The target is EF808_06915, an archaeal protein of the UPF0248 family. The site spans helices, a strand and adjoining loops, and the binder is an antibody Fv.

Target sequence: MRAREMLNKLKWHPDYEARRYTVVYLHRGAPRNERAIAFEDIDELCTSDFRIVREDGIESYIPYHRVLRIEGPDGKVVWRKRPPPTT

Starting Fv: VH: QVQLQQSGPRLVRPSQTLSLTCAISGDSVNNLDYMWSWIRQSPSRGLEWLGRTVFFGDVVNYYAVSVKSRITVNPDTSRNQFTLQLNSVTPEDTALYYCARQKKTFKKNPGLEYWGQGTLVTVSS VL: QSALTQPASVSGSPGQSITISCTGTSSDDGGYDYVSWYQQHPDKAPKVLLYDDSKRASGVSSRFSGSKSGNTASLTISGLQAEDQADYHCSSEYRNRIYVFGGGTKLTVL

Predicted structure:
């Protein structure tokens, strides 16, 4: 399942409570080059990216390919991007 | 350009199943940006949203409480269409039926932009 | 079972301004989010007029404006014209992803 499909599932599937999930994405310059956002802080799912609105009102667009993992309400990983082989 | 073309019978007898089809051109029923709804309109009830089908790699459907026990909405990716089935109809189900495309949004309501042409279905003996 | 209440009818004379209200009623799962407004002429499908409470759809005159305060959304038509005579519907989406229309308002231009 692709990141976009998983995010859609968390939003629209009746067995999921989306606000209980955290999206972790690649962000150069952040600690471990990662940034976490609560799912409820996502403003919209677009075709190639999702939009967040920062506290200053500025919109940021995060490509789905930057999503590293999605964590559930217990902190367990429910979806993870498959890394390419390292050799 | 998106178009929604409806088809189905215009007369249904009480206790039978009402079945309508909405064929889609210019878009795909499994487009992750959209979901697909059925609406009806009668003089006594006005506009009444009946239900929708939502695709996200799998399918989930939402139905209005008033019809939830009798309704099924089915997408068909091979024919690029979606159908309405309403079981055990009564004369109260006589209405003008519409299909429509609905944009998926988190915190907005852009409304139902594209509507089918409408099908007047009469439920009568 | 509709949680959105509109007046059944309103009327106005050409050149006047009129306002149509859309009020959500409370229930355990009740309430509504952003409101859209539809205009419907006889024998036609509804057409989106306003969305996201106040944004005009493409090609819609600036005579149409929307607002929302608390649990009530409002559609205002200024400079009323004969062609504005139509049915007007509000809509919203509830938390369980249920779409709801208001009961509709018939606008008569006298």
């Amino acid at each position: 399942m692709r990141a976009r499909e998983m995010l859609n599932k968390l939003k629209w599937h009746p067995d999921y409570e989306a606000r209980r999930y955290t999206v972790v994405y690649l962000h150069r310059g952040a600690p471990r080059n990662e940034r976490a956002i609560a799912f409820e802080d996502i403003d919209e799912l677009c075709t190639s990216d999702f939009r967040i609105v920062r506290e200053d009102g500025i919109e940021s667009y995060i490509p789905y390919h930057r999503v590293l993992r999605i964590e559930g309400p217990d902190g367990k990983v429910v979806w993870r991007k498959r890394p390419p082989p390292t050799t | 350009q998106v178009q929604l073309q409806q088809s189905g019978p215009r007369l249904v007898r009480p206790s039978q199943t009402l079945s309508l089809t909405c064929a889609i051109s210019g878009d795909s029923v499994n487009n992750l940006d959209y979901m697909w709804s059925w609406i009806r309109q009668s003089p006594s009830r006005g506009l009444e949203w009946l239900g929708r089908t939502v695709f996200f790699g799998d399918v989930v459907n939402y139905y209005a409480v008033s019809v939830k026990s009798r309704i099924t909405v089915n997408p068909d990716t091979s024919r690029n269409q979606f159908t309405l089935q309403l079981n055990s109809v009564t004369p109260e189900d006589t209405a003008l039926y519409y299909c429509a495309r609905q944009k998926k949004t988190f915190k907005k309501n852009p409304g139902l932009e594209y509507w089918g042409q409408g099908t007047l279905v009469t439920v009568s003996s | 079972q509709s949680a959105l209440t509109q007046p059944a009818s309103v009327s106005g004379s050409p050149g006047q301004s009129i306002t149509i209200s859309c009020t959500g009623t409370s229930s355990d799962d009740g309430g509504y989010d952003y409101v859209s407004w539809y205009q419907q002429h006889p024998d036609k499908a509804p057409k989106v007029l306003l969305y996201d409470d106040s944004k005009r759809a493409s090609g819609v005159s600036s005579r149409f404006s929307g607002s929302k305060s608390g649990n009530t959304a409002s559609l205002t038509i200024s400079g009323l014209q004969a062609e504005d005579q139509a049915d007007y519907h509000c809509s919203s989406e509830y938390r369980n992803r249920i779409y709801v229309f208001g009961g509709g308002t018939k606008l008569t231009v006298l």

Every structure and change in binding here is computed, and none has been checked by experiment. Antibody residues are marked VH or VL and numbered sequentially along each chain; unmarked residues are the target's.

## VH D33G and VL R97G

VH D33 forms a salt bridge with R4 and a hydrogen bond to T47, while VL R97 grazes K11 and W12. In which direction does turning both into glycine push binding?

Sharply downward, by prediction. The mutant cannot be placed reliably on the target. Losing the aspartate's polar bonds is a plausible cause, though neither mutation is tested alone.

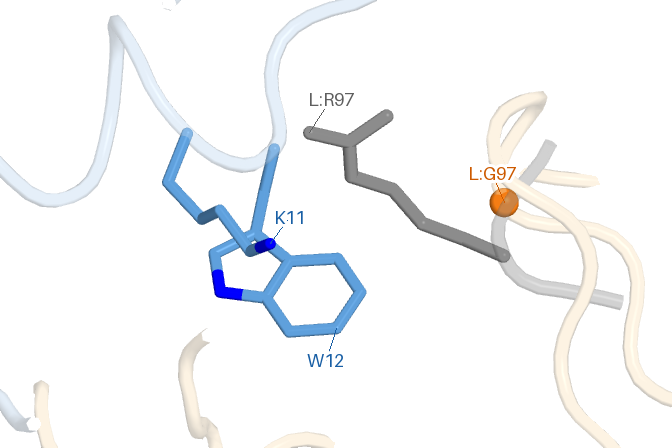
VL R97G beside K11 and W12, with the old side chain gray, the new orange and target residues blue. Here and below, any dashes link polar atoms that lie close in one sampled model; some don't hold up in repeat predictions, and the text doesn't count them.

## VH T105M and VL R97Q

Both original residues brush K11 and W12, and VH T105 also skims E44. Are methionine and glutamine a good idea or a bad one?

Neither, really: predicted binding holds steady, and the starting design stays. VH M105 rests against E44 and VL Q97 grazes P14, while VH Y62 stops packing on W12. These small shifts may cancel.

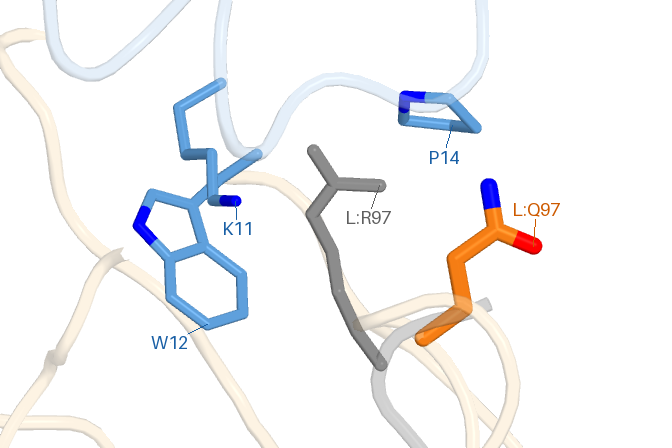
VL R97Q with K11, W12 and P14.

## VH F106E

Consider VH F106, which nestles among K11, F39, I42, D43 and L45. Does glutamate here raise, lower or preserve binding?

It lowers predicted binding, and no dependable pose emerges. A charge is probably costly to bury in this largely hydrophobic patch, especially beside acidic D43.

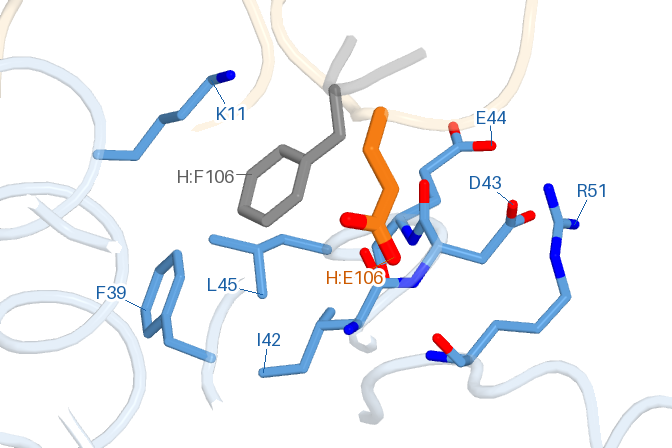
VH F106E laid onto the earlier design's pose, among K11, F39, I42, D43 and L45.

## VH V54I and VH T105S

VH V54 in CDR-H2 leans on W12, and VH T105 in CDR-H3 only skims K11, W12 and E44. Would you say isoleucine and serine raise binding?

They do in the model, and this mutant becomes the running best. VH I54 stays on W12, and VH S105 hydrogen-bonds to E44. VH F56 gains packing on W12, as does VH F106 on E44. Either mutation could underlie the apparently closer fit.

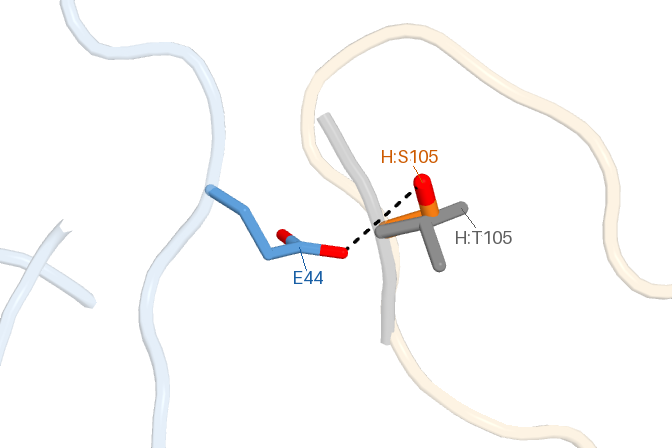
VH T105S beside E44.

## VH K104Y and VH K107H

VH K104 hydrogen-bonds to N8 and lies against W12, while VH K107 bonds to the E40 backbone. With tyrosine and histidine there, is it a gain, a loss or a wash?

A large predicted loss, with no trustworthy pose. Rigid rings may fail to reach the partners that flexible lysines find.

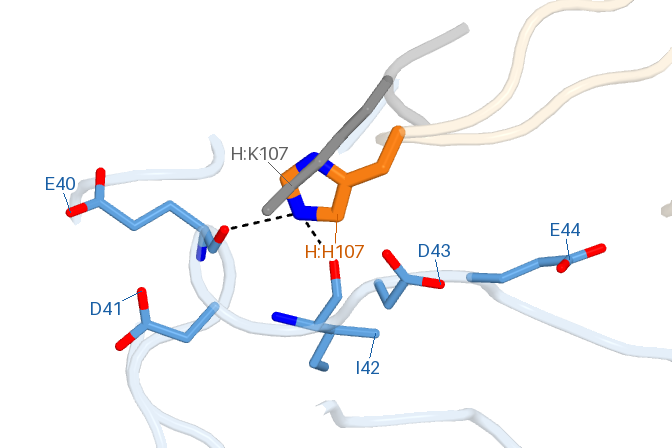
VH K107H near E40 through E44.

## VH F56R and VH G57E

VH F56 covers N8, K9, W12 and H13, and VH G57 just reaches E5. Which way do arginine and glutamate move binding?

Far downward, the prediction says, and the pose becomes uncertain. Arginine may sit poorly beside positive K9, or the loop may need glycine's flexibility.

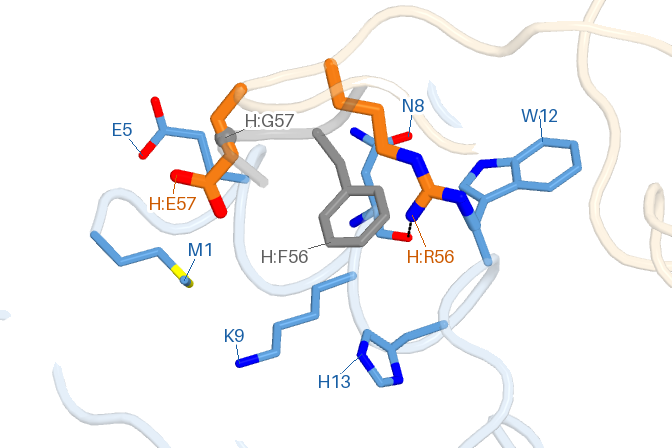
VH F56R and VH G57E with E5, N8, K9, W12 and H13.

## VH D58E and VL R97H

VH D58 has only glancing contact with M1, as does VL R97 with K11, H13, P14 and Y16. Glutamate and histidine: good idea or bad?

Good idea: predicted affinity rises, and both are carried forward. VH E58 packs and forms a salt bridge with K9 and hydrogen-bonds to H13, presumably thanks to its longer reach. VL H97 settles against K11 and W12 and bonds to the K11 backbone. Either or both could be responsible.

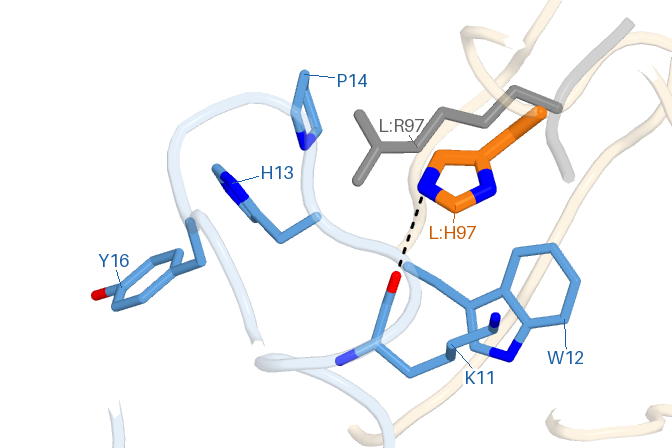
VL R97H with K11, W12, H13, P14 and Y16.

## VH F56Y and VL R95K

Consider adding a hydroxyl to VH F56, over N8, K9, W12 and H13, and putting lysine at VL R95, which has no lasting target contact. Is binding raised, lowered or preserved?

Lowered, in the model. Tyrosine keeps the ring's contacts, but VH E58 loses its K9 packing and H13 bond, and VH V60 trades H13 for W12. The hydroxyl may nudge its neighbors, although VL K95, still out of contact, could contribute.

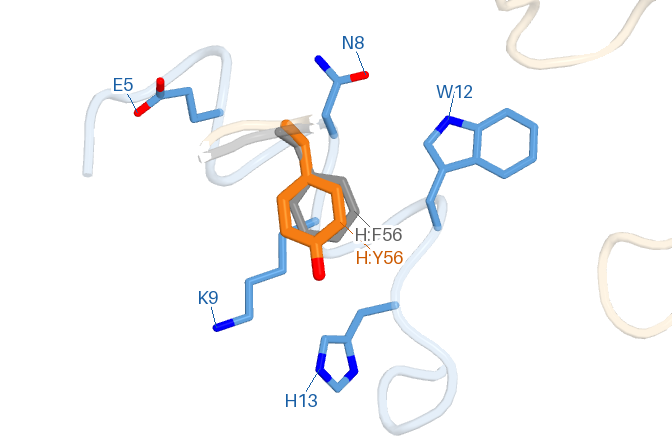
VH F56Y with N8, K9, W12 and H13.

## VH F106M

VH F106 now touches K11, F39 and I42 through L45, with its backbone hydrogen-bonded to K11 and E44. Does methionine raise binding?

It does, by prediction, and joins the running best. The contacts are unchanged and do not explain the gain; perhaps a flexible chain fits the patch more comfortably.

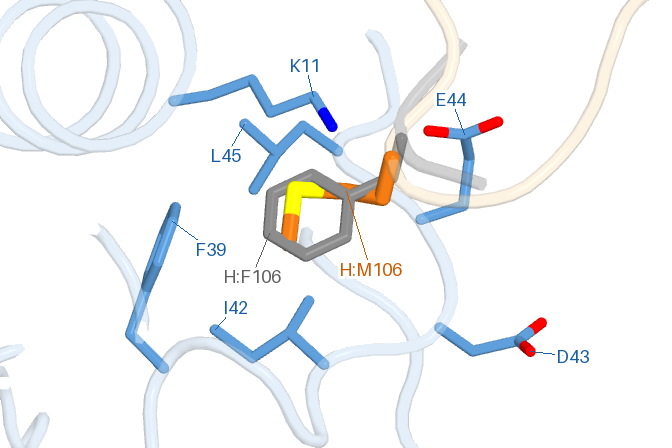
VH F106M among K11, F39 and I42 through L45.

## VH M106I

Isoleucine puts a branched side chain where VH M106 meets K11, F39 and I42 through L45. Gain, loss or wash?

A predicted wash, so methionine stays. Isoleucine keeps the same partners. VH K107 gains a bond to the I42 backbone while VH K104 lets go of N8 and W12, possibly an even trade.

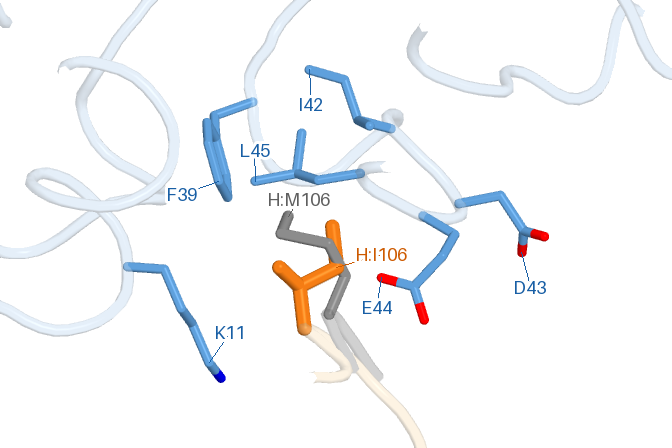
VH M106I among K11, F39 and I42 through L45.

## VH F56Y and VH S105R

VH F56 lies across N8, K9, W12 and H13, and VH S105 bonds to E44. Where do tyrosine and arginine send binding?

Steeply downward, as computed. VH R105 forms a salt bridge with E44 but comes close to positive R51. VH Y56 misses W12, and VH E58 again loses its K9 packing and H13 bond. Repulsion may compound a cost from tyrosine.

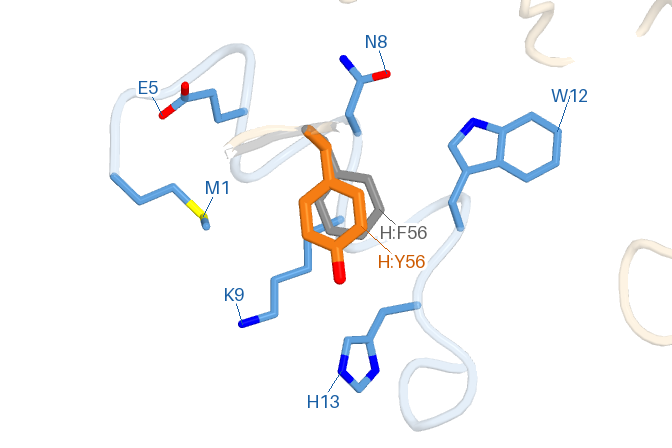
VH F56Y with M1, E5, N8, K9, W12 and H13.

## VH M106F and VL H97Y

VH M106 occupies the patch around F39, while VL H97 touches K11 and W12 and bonds to the K11 backbone. Are phenylalanine and tyrosine a good idea?

A bad one: predicted binding drops greatly. Both keep their contacts, and only the VH E58 bond to H13 goes, which explains little. Undoing the earlier methionine gain probably accounts for part of the drop.

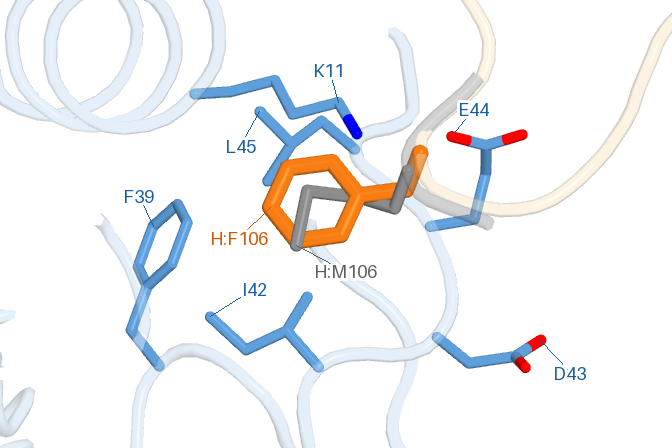
VH M106F among K11, F39 and I42 through L45.

## VH M35T and VH S105A

Consider shrinking VH M35, which rests on W12, and removing the hydroxyl that links VH S105 to E44. Does this raise, lower or preserve binding?

It lowers modelled binding severely. VH T35 still meets W12, but VH A105 cannot make serine's bond, and VH E58 loses its bond to H13. The missing hydroxyl and thinner cover for W12 may both matter.

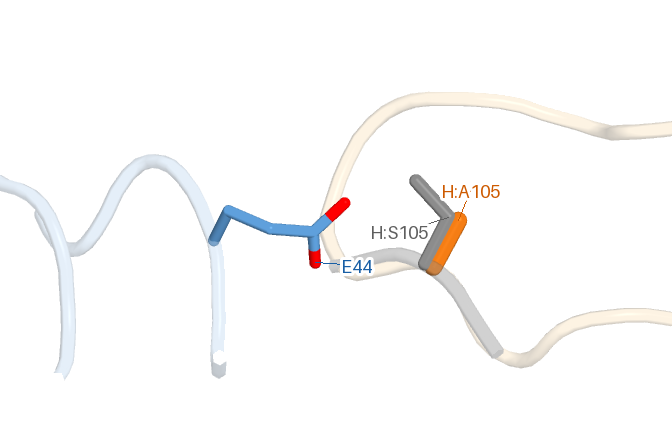
VH S105A beside E44.

## VH V60A and VH K104M

VH V60 sits against H13 and P14, and VH K104 bonds to N8 and flanks W12. Can alanine and methionine raise binding?

No, they are predicted to lower it greatly. VH A60 falls out of contact, and VH M104 touches N8 and W12 without the hydrogen bond. Despite new contacts elsewhere, VH I54 leaves W12 and VH E58 loosens, suggesting that CDR-H2 sits less snugly.

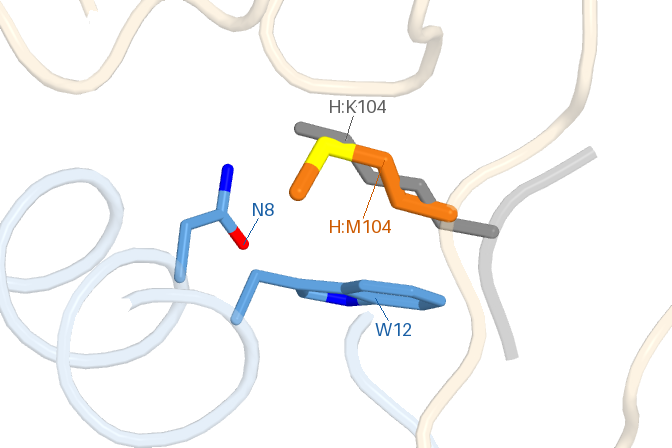
VH K104M with N8 and W12.

## VL H97N

VL H97 packs against K11 and W12 and bonds to the K11 backbone. A quick check on asparagine: gain, loss or wash?

A wash in the model, and histidine stays. Asparagine keeps only the W12 packing, and VH E58 loses its H13 bond. Neither that bond nor histidine's hold on K11 therefore seems essential.

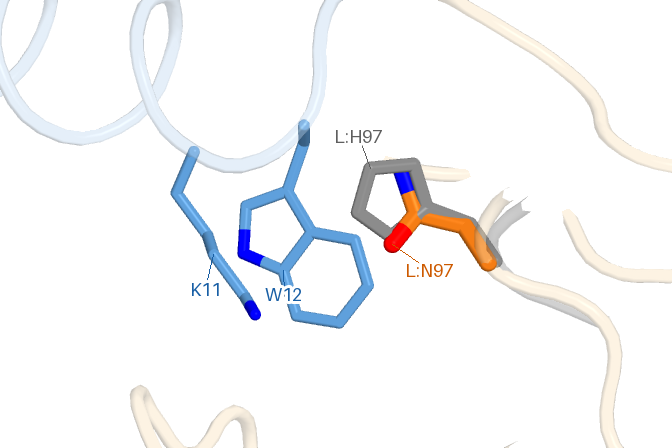
VL H97N with K11 and W12.

## VH R52Y

VH R52 in CDR-H2 makes only faint contact with W12. In which direction does tyrosine push binding?

Far downward, by prediction. Tyrosine finds no stable target contact, VL H97 loses its K11 packing, VH E58 loses its H13 bond, and VH K108 nears like-charged R51. The arginine may help hold the surrounding loops in position.

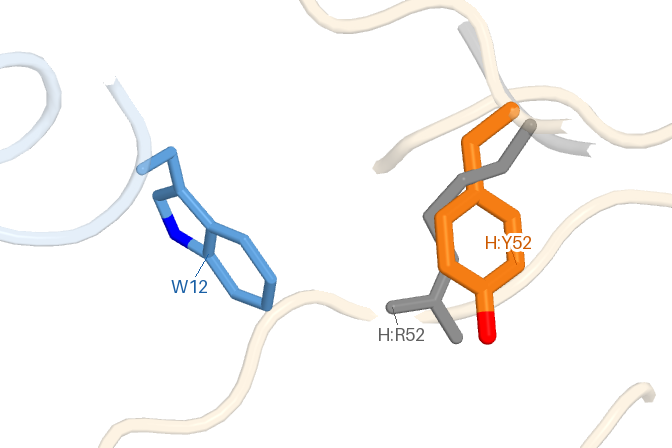
VH R52Y near W12.

## VH M35I and VH F56Q

VH M35 and VH F56 both press on W12, and the ring also covers N8, K9 and H13. Isoleucine and glutamine: good idea or bad?

Bad idea; computed binding falls steeply. VH I35 keeps W12 but VH Q56 does not, while VH E58 stops packing on K9 and VL H97 releases K11. Losing the flat ring is a likely cause, though isoleucine may share the blame.

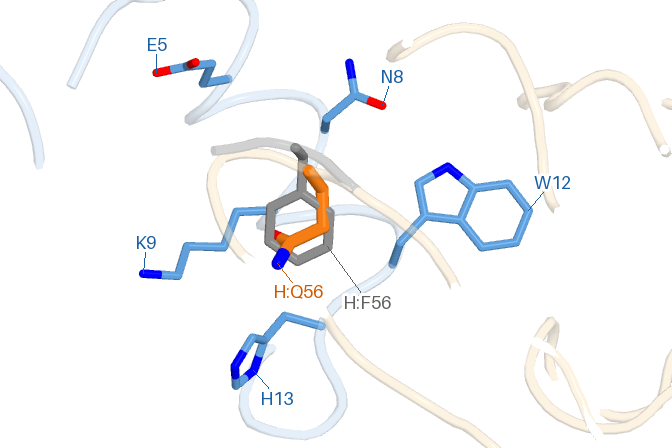
VH F56Q with N8, K9, W12 and H13.

## VH D33Q and VL H97V

Consider VH D33, paired with R4 and bonded to T47, and VL H97, set against K11 and W12. Do glutamine and valine raise, lower or preserve binding?

They lower predicted binding. VH Q33 hydrogen-bonds to R4 but gives up the salt bridge and T47. VL V97 has no steady contact, and VH S105 loses its E44 bond. The missing charge plausibly contributes.

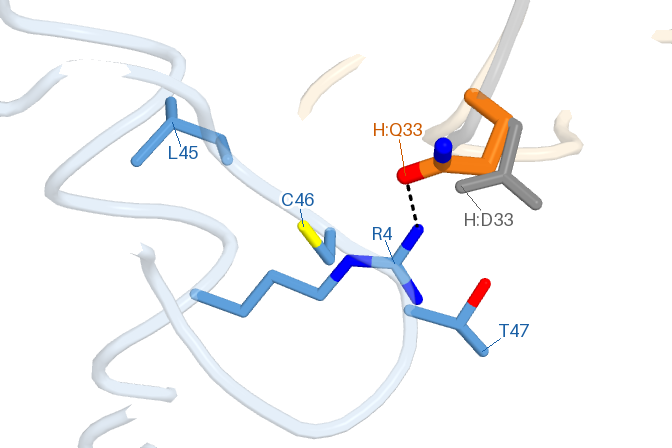
VH D33Q with R4, L45, C46 and T47.

## What the target asks for

The overall best carries VH V54I, VH D58E, VH T105S, VH F106M and VL R97H. It is predicted to bind far better than the start, with a confidently modelled interface.

Final Fv: VH: QVQLQQSGPRLVRPSQTLSLTCAISGDSVNNLDYMWSWIRQSPSRGLEWLGRTIFFGEVVNYYAVSVKSRITVNPDTSRNQFTLQLNSVTPEDTALYYCARQKKSMKKNPGLEYWGQGTLVTVSS VL: QSALTQPASVSGSPGQSITISCTGTSSDDGGYDYVSWYQQHPDKAPKVLLYDDSKRASGVSSRFSGSKSGNTASLTISGLQAEDQADYHCSSEYRNHIYVFGGGTKLTVL

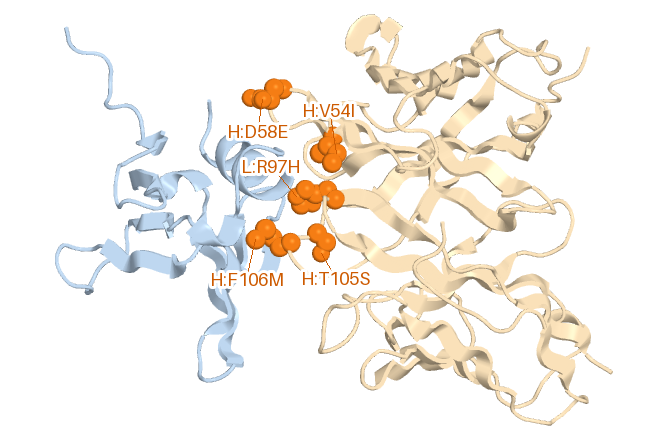
The final complex, with the target pale blue, the binder pale orange and the mutated side chains as orange spheres.

The predictions favor surrounding W12 with nonpolar side chains from VH M35, VH I54 and VH F56, with VH V60 on neighboring H13 and P14, and histidine or asparagine at VL 97. The patch around F39, I42 and L45 prefers methionine or isoleucine at VH 106.

Around these, they favor matched polar partners: VH D33 for R4, VH E58 for K9, VH K104 for N8, small VH S105 for E44 and VH K107 for the E40 backbone. These preferences come from paired mutations, so each is less certain.

They disfavor glutamate at VH 106 and tyrosine at VH 52, even though the original arginine there hardly meets the target. More tentatively, they argue against making VH F56 more polar or bringing positive charge near R51.